# Side-chain replacements in a nanobody designed against Xenopus intestinal fatty acid-binding protein

The target is intestinal fatty acid-binding protein from Xenopus.

Target sequence: MAFDGTWKVDRSENYEKFMEVMGVNIVKRKLGAHDNLKVIIQQDGNNFTVKESSTFRNIEIKFTLAQPFEYSLADGTELNGAWFLQDNQLLGTFTRKDNGKVLQTTRQIIGDELVQTYEYEGTESKRIFKRG

Starting nanobody (VHH), numbered sequentially and not by an antibody scheme: QVQLAESGGGLVQPGGSLRLSCSASGGISIGPIAGWYRQAPGKQRELVASILNYRIIYTNYADSVKGRFTISRDNVEKRVYLEMNNLKPEDTAVYYCNALVKPDFYWGQGTQVTVSS

In silico complex, binder last:
Amino acid sequence: MAFDGTWKVDRSENYEKFMEVMGVNIVKRKLGAHDNLKVIIQQDGNNFTVKESSTFRNIEIKFTLAQPFEYSLADGTELNGAWFLQDNQLLGTFTRKDNGKVLQTTRQIIGDELVQTYEYEGTESKRIFKRG
Amino acid sequence: QVQLAESGGGLVQPGGSLRLSCSASGGISIGPIAGWYRQAPGKQRELVASILNYRIIYTNYADSVKGRFTISRDNVEKRVYLEMNNLKPEDTAVYYCNALVKPDFYWGQGTQVTVSS
């Protein structure tokens, strides 16, 4: 499927500011700004397995499109949400369990790159991945 | 404690129509994600339709109901709907609402839909 494969972060836009608005402490923000995140995506129909590998942790996330699941960010922020697939774009909407505020994120293949966007409380960020 | 309530189920002839409705107790707003699921006797629960309402509206439908069912929501009435048209015997099931009522997801108790001559 189009998202399948190993993806390594190549560059980020406004990511440190995004982490600040999300309430990530300065130590974790500085580490996160230099992290070499790798994401392995496997899609089988509506079912996704996403393995995230970084200096902070290795986790496996399984979800089914349009169905709710729980997810914890690397800083421990717990989320409830779901991913939708529309027009070859993954659309994720997640509510933080600690304050009820909404994180919106997208994944899209543009050329040879996986582009992930983030929006939270008016702050936008982007992380761009290349196949590795 | 939040409870979701479904209504609008019943007995209908093939080709008929029903409108299901879902709301949260206490007049609480349903969050950006909701869906309708169904479970027929002896089968696993399956997703029928889902809706994401954040900035713009996105919907998703099971192949078996595309073109016949429509999911929608009304933020003023704080309800999620499933319009079911051209009903078939294979649509017979208990239909459940699942929705985000921030910050958690909740299930309703279910409403029976029976499509029979």

All structures and effects on binding described here come from a structure prediction model and should be read as plausible estimates, not measurements.

## Polar contacts of CDR3 and CDR2

The first variant carries D104F in the binder's CDR3, where the aspartate forms a hydrogen bond with target N80. Predicted affinity decreases, and the starting design remains the current lead. The model cannot place this variant on the target with confidence, so no contacts can be assigned to the phenylalanine. Its ring cannot reproduce the hydrogen bonding of a carboxylate, which is a likely cause of the loss.

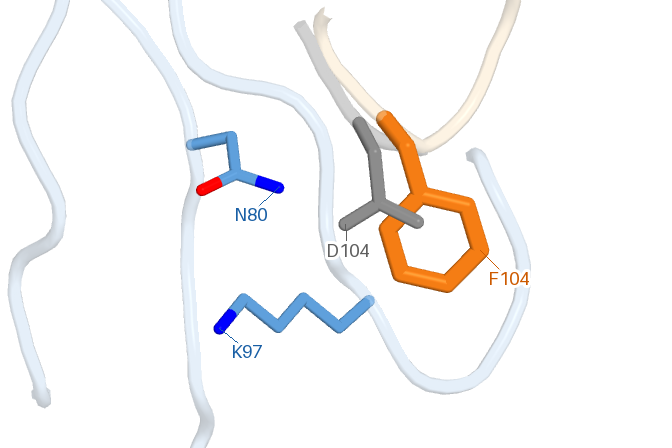
D104F beside target N80 and K97, with the old side chain in gray, the new one in orange and target residues in blue. Here and below, any dashes link polar atoms that lie close in one sampled model; the text follows the consensus of the predictions, so the two can differ.

In CDR2, T59L replaces a threonine whose backbone is hydrogen-bonded to target Q86. The modelled interaction is essentially unchanged, and the replacement is not kept. The leucine only grazes Q86, while neighbouring binder Y58 gains contact with target F84. The added packing may offset the lost hydrogen bond, or both may matter little.

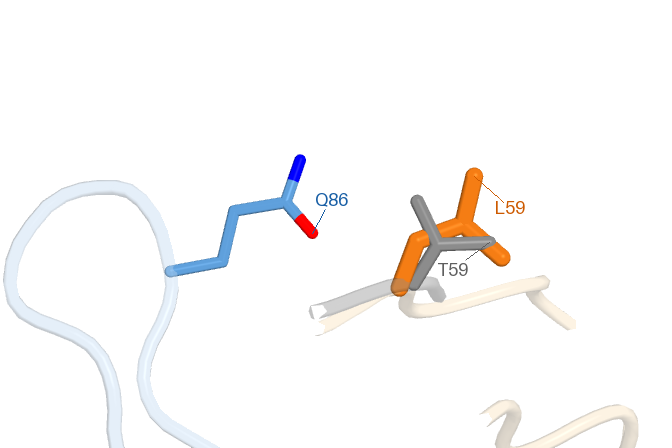
The T59L replacement, shown with target Q86.

## CDR1 and CDR2 along the target's strands

The next variant combines I51V and I56R in CDR2. Binder I51 lies at the limit of contact with target F84, and I56 has no consistent partner on the target. Together the replacements are expected to enhance affinity, and this variant becomes the current lead. V51 remains marginal to F84 and R56 finds no stable partner, so the contacts do not explain the gain. Neither replacement can be credited on its own.

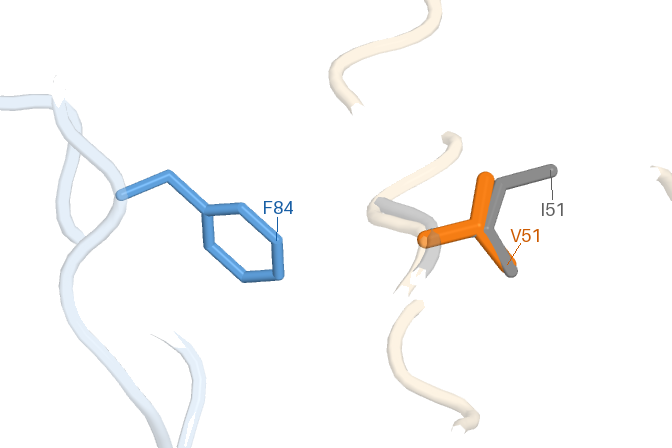
I51V and target F84 in close-up.

P32I changes a CDR1 proline that rests against target T93. The modelled interaction gets stronger, and I32 joins V51 and R56 in the current lead. The isoleucine packs against target V102. Elsewhere, binder Y54 gains contact with target T93, and binder D104 forms a salt bridge with target K97. A branched aliphatic side chain suits the nonpolar surface of a valine, and removing the proline's backbone constraint may also let the surrounding loops settle more closely on the target.

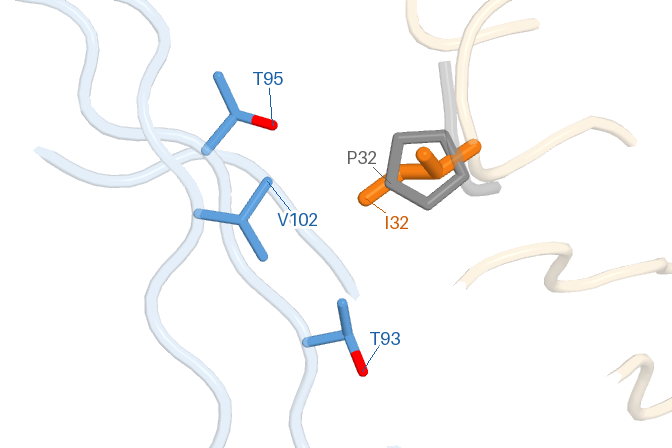
P32I with target residues T93, V102 and T95.

Y54N puts a small amide in place of the CDR2 tyrosine that now lies across target T93, V102 and Q104. Predicted affinity decreases sharply, so the tyrosine stays. The asparagine makes only glancing contact with T93 and Q104, and the salt bridge between binder D104 and target K97 disappears. The broad aromatic ring probably covers this patch of sheet in a way that a short side chain cannot, and the change in CDR3 suggests that it also helps to orient the binder.

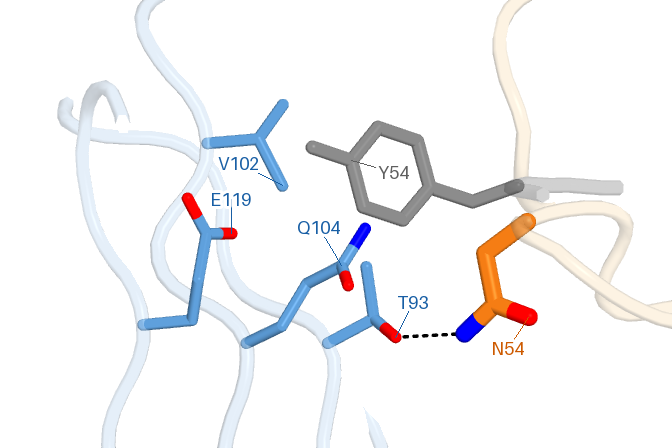
Y54N alongside target T93, V102, Q104 and E119.

At the start of CDR2, S50W replaces a serine that, in the current lead, donates a hydrogen bond to the backbone of target A66. The replacement is expected to reduce affinity and is set aside. The tryptophan packs against target A66 and F84, binder I33 trades target G81 for F84 and T93, and binder Y37 gains a hydrogen bond to the A66 backbone. However, the binder's framework residues Y37 and L47 both lose their packing against target Q67. The bulky indole appears to shift the binder, disturbing more than its new contacts repay.

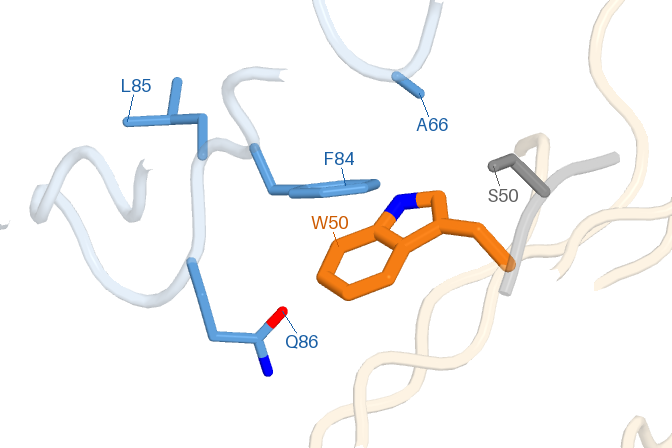
S50W in the vicinity of target A66, F84, L85 and Q86.

Y54T exchanges the tyrosine that spans target T93, V102 and Q104 for a threonine. The modelled interaction gets much weaker, and the current lead is unchanged. No reliable binding arrangement emerges for this variant. Threonine retains a hydroxyl group but has neither the reach nor the flat surface of tyrosine, so a hydroxyl alone seems insufficient here.

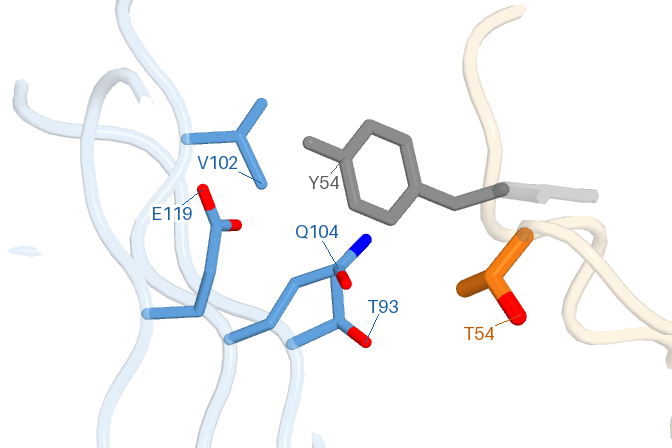
Close-up of Y54T with target T93, V102, Q104 and E119.

V51G removes the side chain of a CDR2 valine that only skims target F84. Predicted affinity decreases, and V51 is retained. The glycine is just as peripheral to F84, while packing against target A66 passes from binder L47 to binder S50. Because position 51 has so little direct contact, its role may be structural: a branched hydrophobic residue could support the base of CDR2, whereas glycine would leave it more flexible.

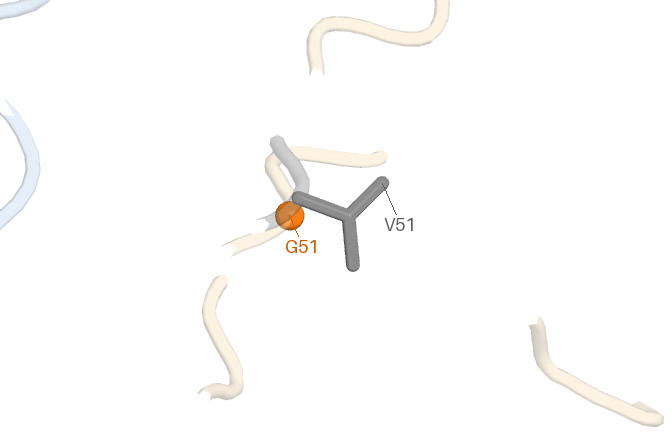
The V51G site, with no target residue near enough to be drawn.

T59Q introduces a longer polar side chain at a CDR2 threonine that has no persistent target contact in the current lead. The result is a weaker modelled interaction, and the variant is dropped. The glutamine does not engage the target either, so the contacts offer no explanation for the decline.

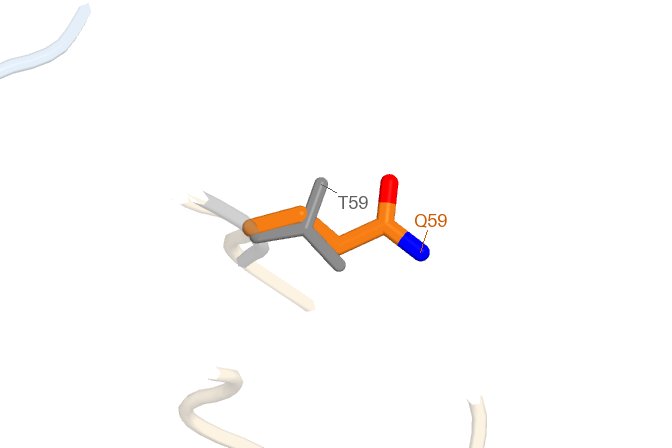
The T59Q site, where no target residue lies within drawing distance.

## Charged contacts and the patch around target F84

D104G removes the CDR3 carboxylate that now both hydrogen-bonds to target N80 and pairs with target K97. A large decrease in predicted affinity follows, and the current lead keeps its aspartate. The glycine scarcely reaches N80. In addition, binder P103 loses contact with K97, and binder L47 with target A66. Taken with D104F, this suggests that the site favors a short acidic group able to serve both the amide and the lysine, although the added flexibility of glycine may also contribute.

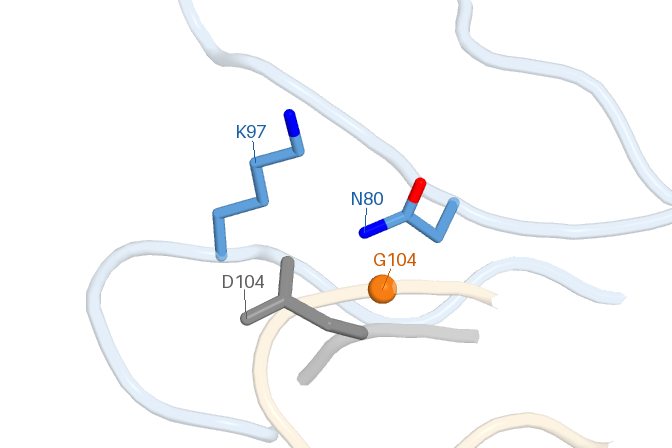
D104G next to target N80 and K97.

R55F in CDR2 and L100I in CDR3 are introduced together. Binder R55 packs against target E119 and forms a salt bridge with it, whereas binder L100 only brushes target N80 and T95. The pair is expected to reduce affinity greatly, and neither replacement is carried forward. The predicted complex is too uncertain for its contacts to be read. Loss of the charge pair is a plausible contributor, but its effect cannot be separated from that of the altered branching at position 100.

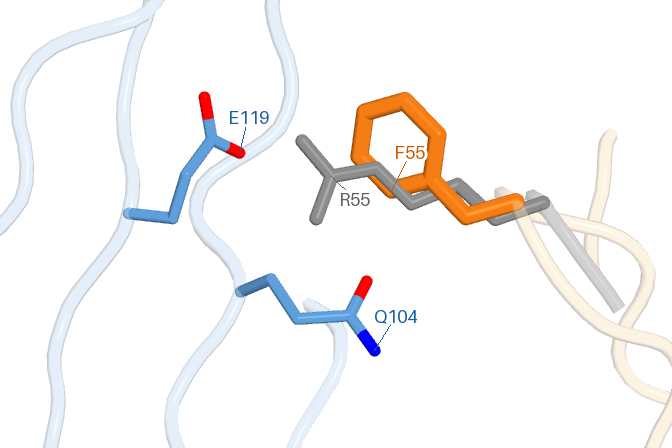
R55F shown with target Q104 and E119.

L52F enlarges a CDR2 leucine that nestles against target F84, L91 and T93. The modelled interaction becomes far weaker, so leucine is kept. The phenylalanine still meets F84 and L91 but contacts target Q86 in place of T93. Binder I32 and I33 gain contact with T93, and I33 also with F84. Meanwhile, binder L47 loses target A66 and Q67, and binder S50 loses its hydrogen bond to the A66 backbone. Although the patch is largely hydrophobic, the ring probably fits it poorly and tilts the binder away from the target loop carrying A66.

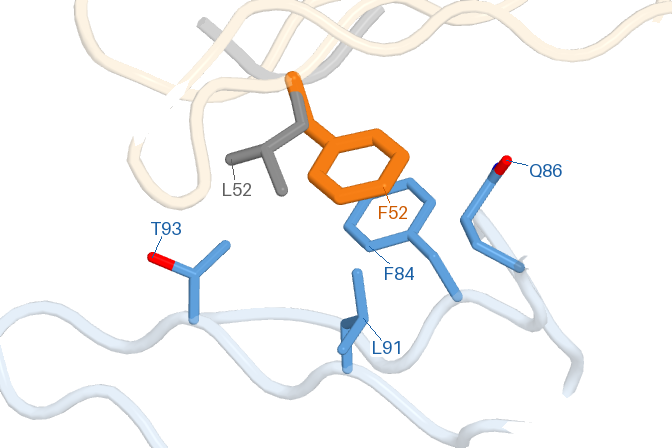
L52F among target F84, Q86, L91 and T93.

R55I, made alone, replaces the arginine that lies against target E119 and pairs with its charge. Predicted affinity decreases, leaving the current lead as it is. The isoleucine makes only slight contact with target Q104 and no longer engages E119. A shorter, uncharged side chain cannot complement the glutamate, which probably accounts for the loss.

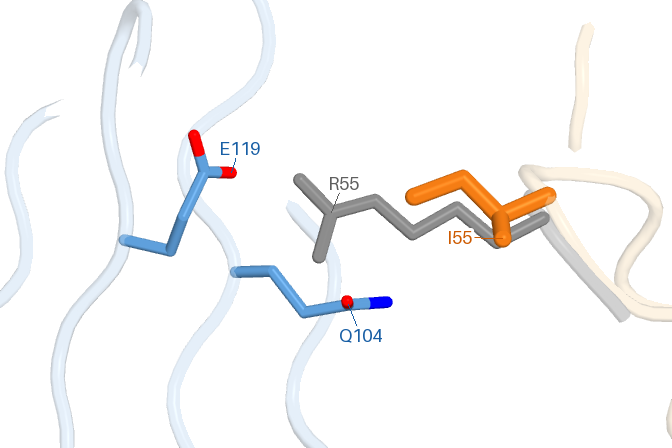
R55I near target Q104 and E119.

## CDR3 near target R96 and CDR2 on the sheet

In CDR3, P103S replaces a proline that packs against target K97 and hydrogen-bonds through its backbone to target N80. Predicted affinity increases, and the variant becomes the current lead. The serine preserves the bond to N80 and adds one to the backbone of target R96. Binder S50 loses its hydrogen bond to target A66, and binder K102 its contact with target G100. The benefit could come from the new hydrogen bond, or from having a small residue that frees the loop from the constraint of the proline ring.

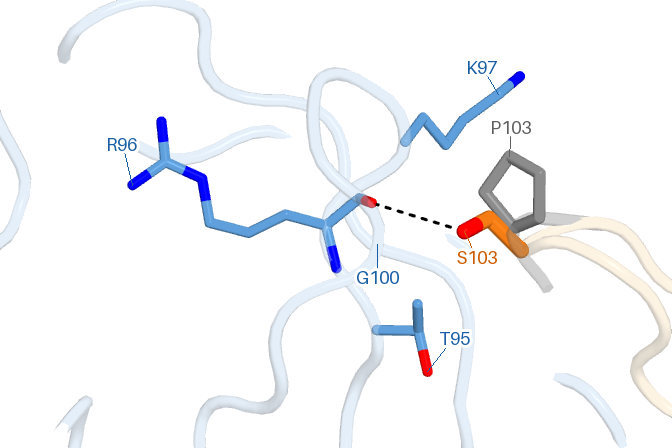
P103S with target T95, R96, K97 and G100.

Y54I places an aliphatic side chain where the CDR2 tyrosine covers target T93, V102 and Q104. This is expected to reduce affinity substantially, and Y54 again stays. The model finds no dependable placement for the variant. Isoleucine fares poorly just as asparagine and threonine do, so hydrophobicity alone does not seem to be enough, and the size and shape of the tyrosine are the likelier requirement.

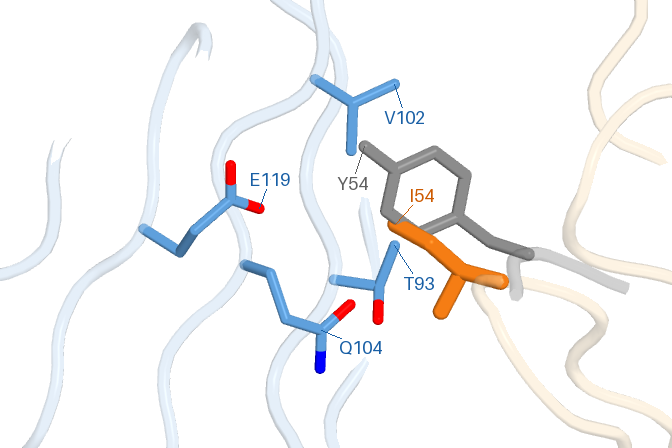
The Y54I replacement and target T93, V102, Q104 and E119.

L52W substitutes tryptophan for the CDR2 leucine, which contacts target F84 and T93 in the current lead. Predicted affinity decreases steeply, and the replacement is not adopted. The indole packs against target F84, L91 and T93 and hydrogen-bonds to T93. Binder I32 and I33 also gain contact with T93, and binder L100 with target T95. In exchange, binder I33 loses target A82, binder Y54 loses T93, and the salt bridge from binder D104 to target K97 breaks. As with L52F, a large ring seems to make its own contacts at the expense of more useful ones elsewhere.

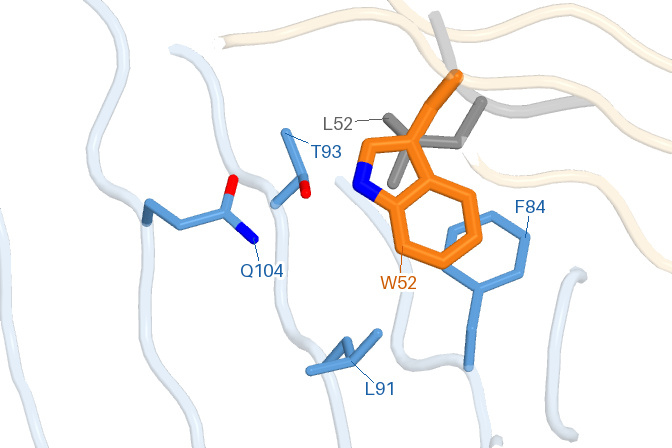
L52W beside target F84, L91, T93 and Q104.

S103A removes the hydroxyl from the CDR3 serine, which bonds to the backbone of target R96 and, through its own backbone, to target N80. Predicted affinity holds about level, and the current lead retains serine. The alanine keeps the N80 bond and packs against target T95, while binder R55 gains packing against target E119. The R96 bond therefore appears dispensable. Either the new packing compensates for it, or the earlier gain owes more to replacing proline with a small residue than to the hydroxyl.

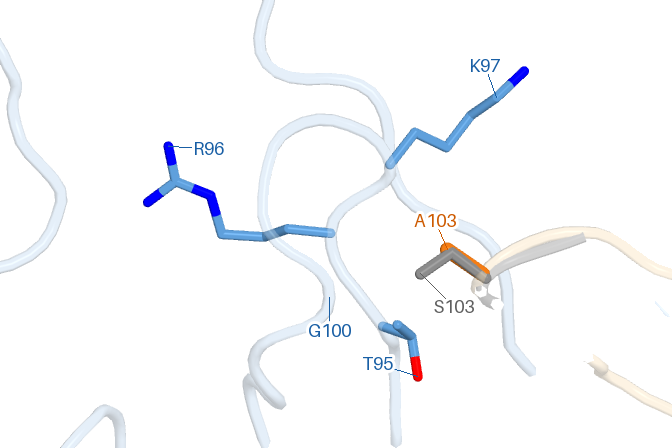
S103A shown against target T95, R96, K97 and G100.

R55G strips away the CDR2 side chain that forms the salt bridge with target E119. The modelled interaction gets weaker, and arginine is retained. The glycine has no lasting contact with the target. Since isoleucine and glycine differ widely in size and flexibility yet both lower predicted affinity, loss of the charge pair is the simplest shared explanation.

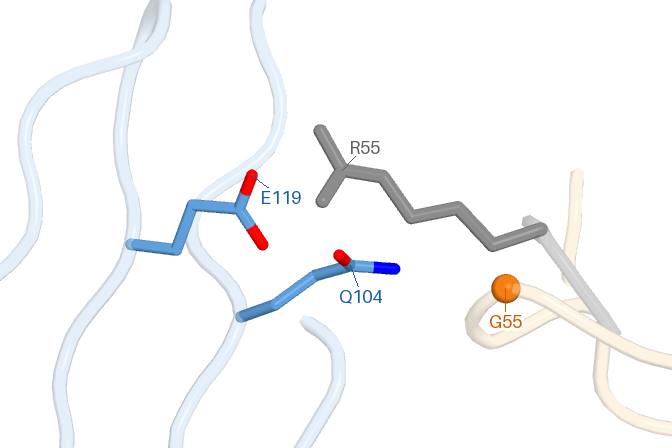
Close-up of R55G with target Q104 and E119.

## The interface as a whole

The best design overall carries P32I, I51V, I56R and P103S. Its predicted affinity is much higher than that of the starting nanobody, and its interface is modelled with confidence.

Final sequence: QVQLAESGGGLVQPGGSLRLSCSASGGISIGIIAGWYRQAPGKQRELVASVLNYRRIYTNYADSVKGRFTISRDNVEKRVYLEMNNLKPEDTAVYYCNALVKSDFYWGQGTQVTVSS

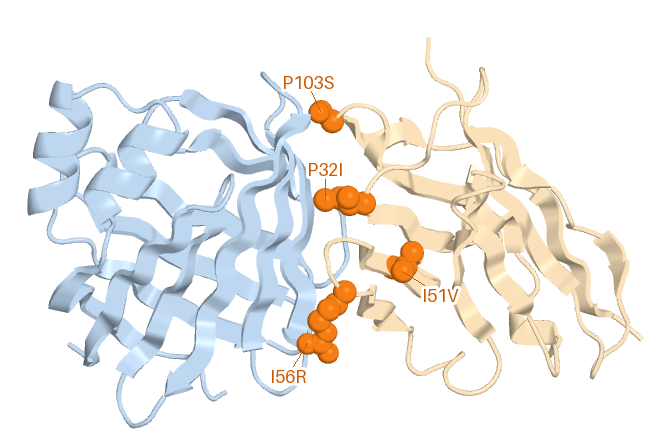
The final complex, with the target in pale blue, the binder in pale orange and the side chains that differ from the start as orange spheres.

The predictions favor a binder that covers the target's strands with closely fitted nonpolar side chains and pairs with the charges nearby. On the strands, this means tyrosine at binder position 54, across target T93, V102 and Q104, and leucine rather than an aromatic residue at 52, against target F84 and T93. Isoleucine is preferred to proline at 32, beside target V102. The favored charges are aspartate at 104, for target N80 and K97, and arginine at 55, for target E119. Position 103 is best served by a small residue, either serine or alanine, that keeps the backbone bond to N80. Binder V51 and R56 are favored as a pair, for reasons the contacts do not reveal.

Other binder residues complete the modelled interface, although their preferences are untested. I33 meets target G81 and A82, Y58 meets target Q86 and L91, and F105 meets target P68, N80 and G81. The framework residues Y37, L47 and N60 lie against the target loop at A66 and Q67.

The predictions disfavor smaller side chains at binder position 54, loss of charge at 55 or 104, glycine at 51 and glutamine at 59. They also disfavor bulky rings at 50 and 52, which add local contacts but disturb the fit elsewhere and weaken the modelled interaction overall.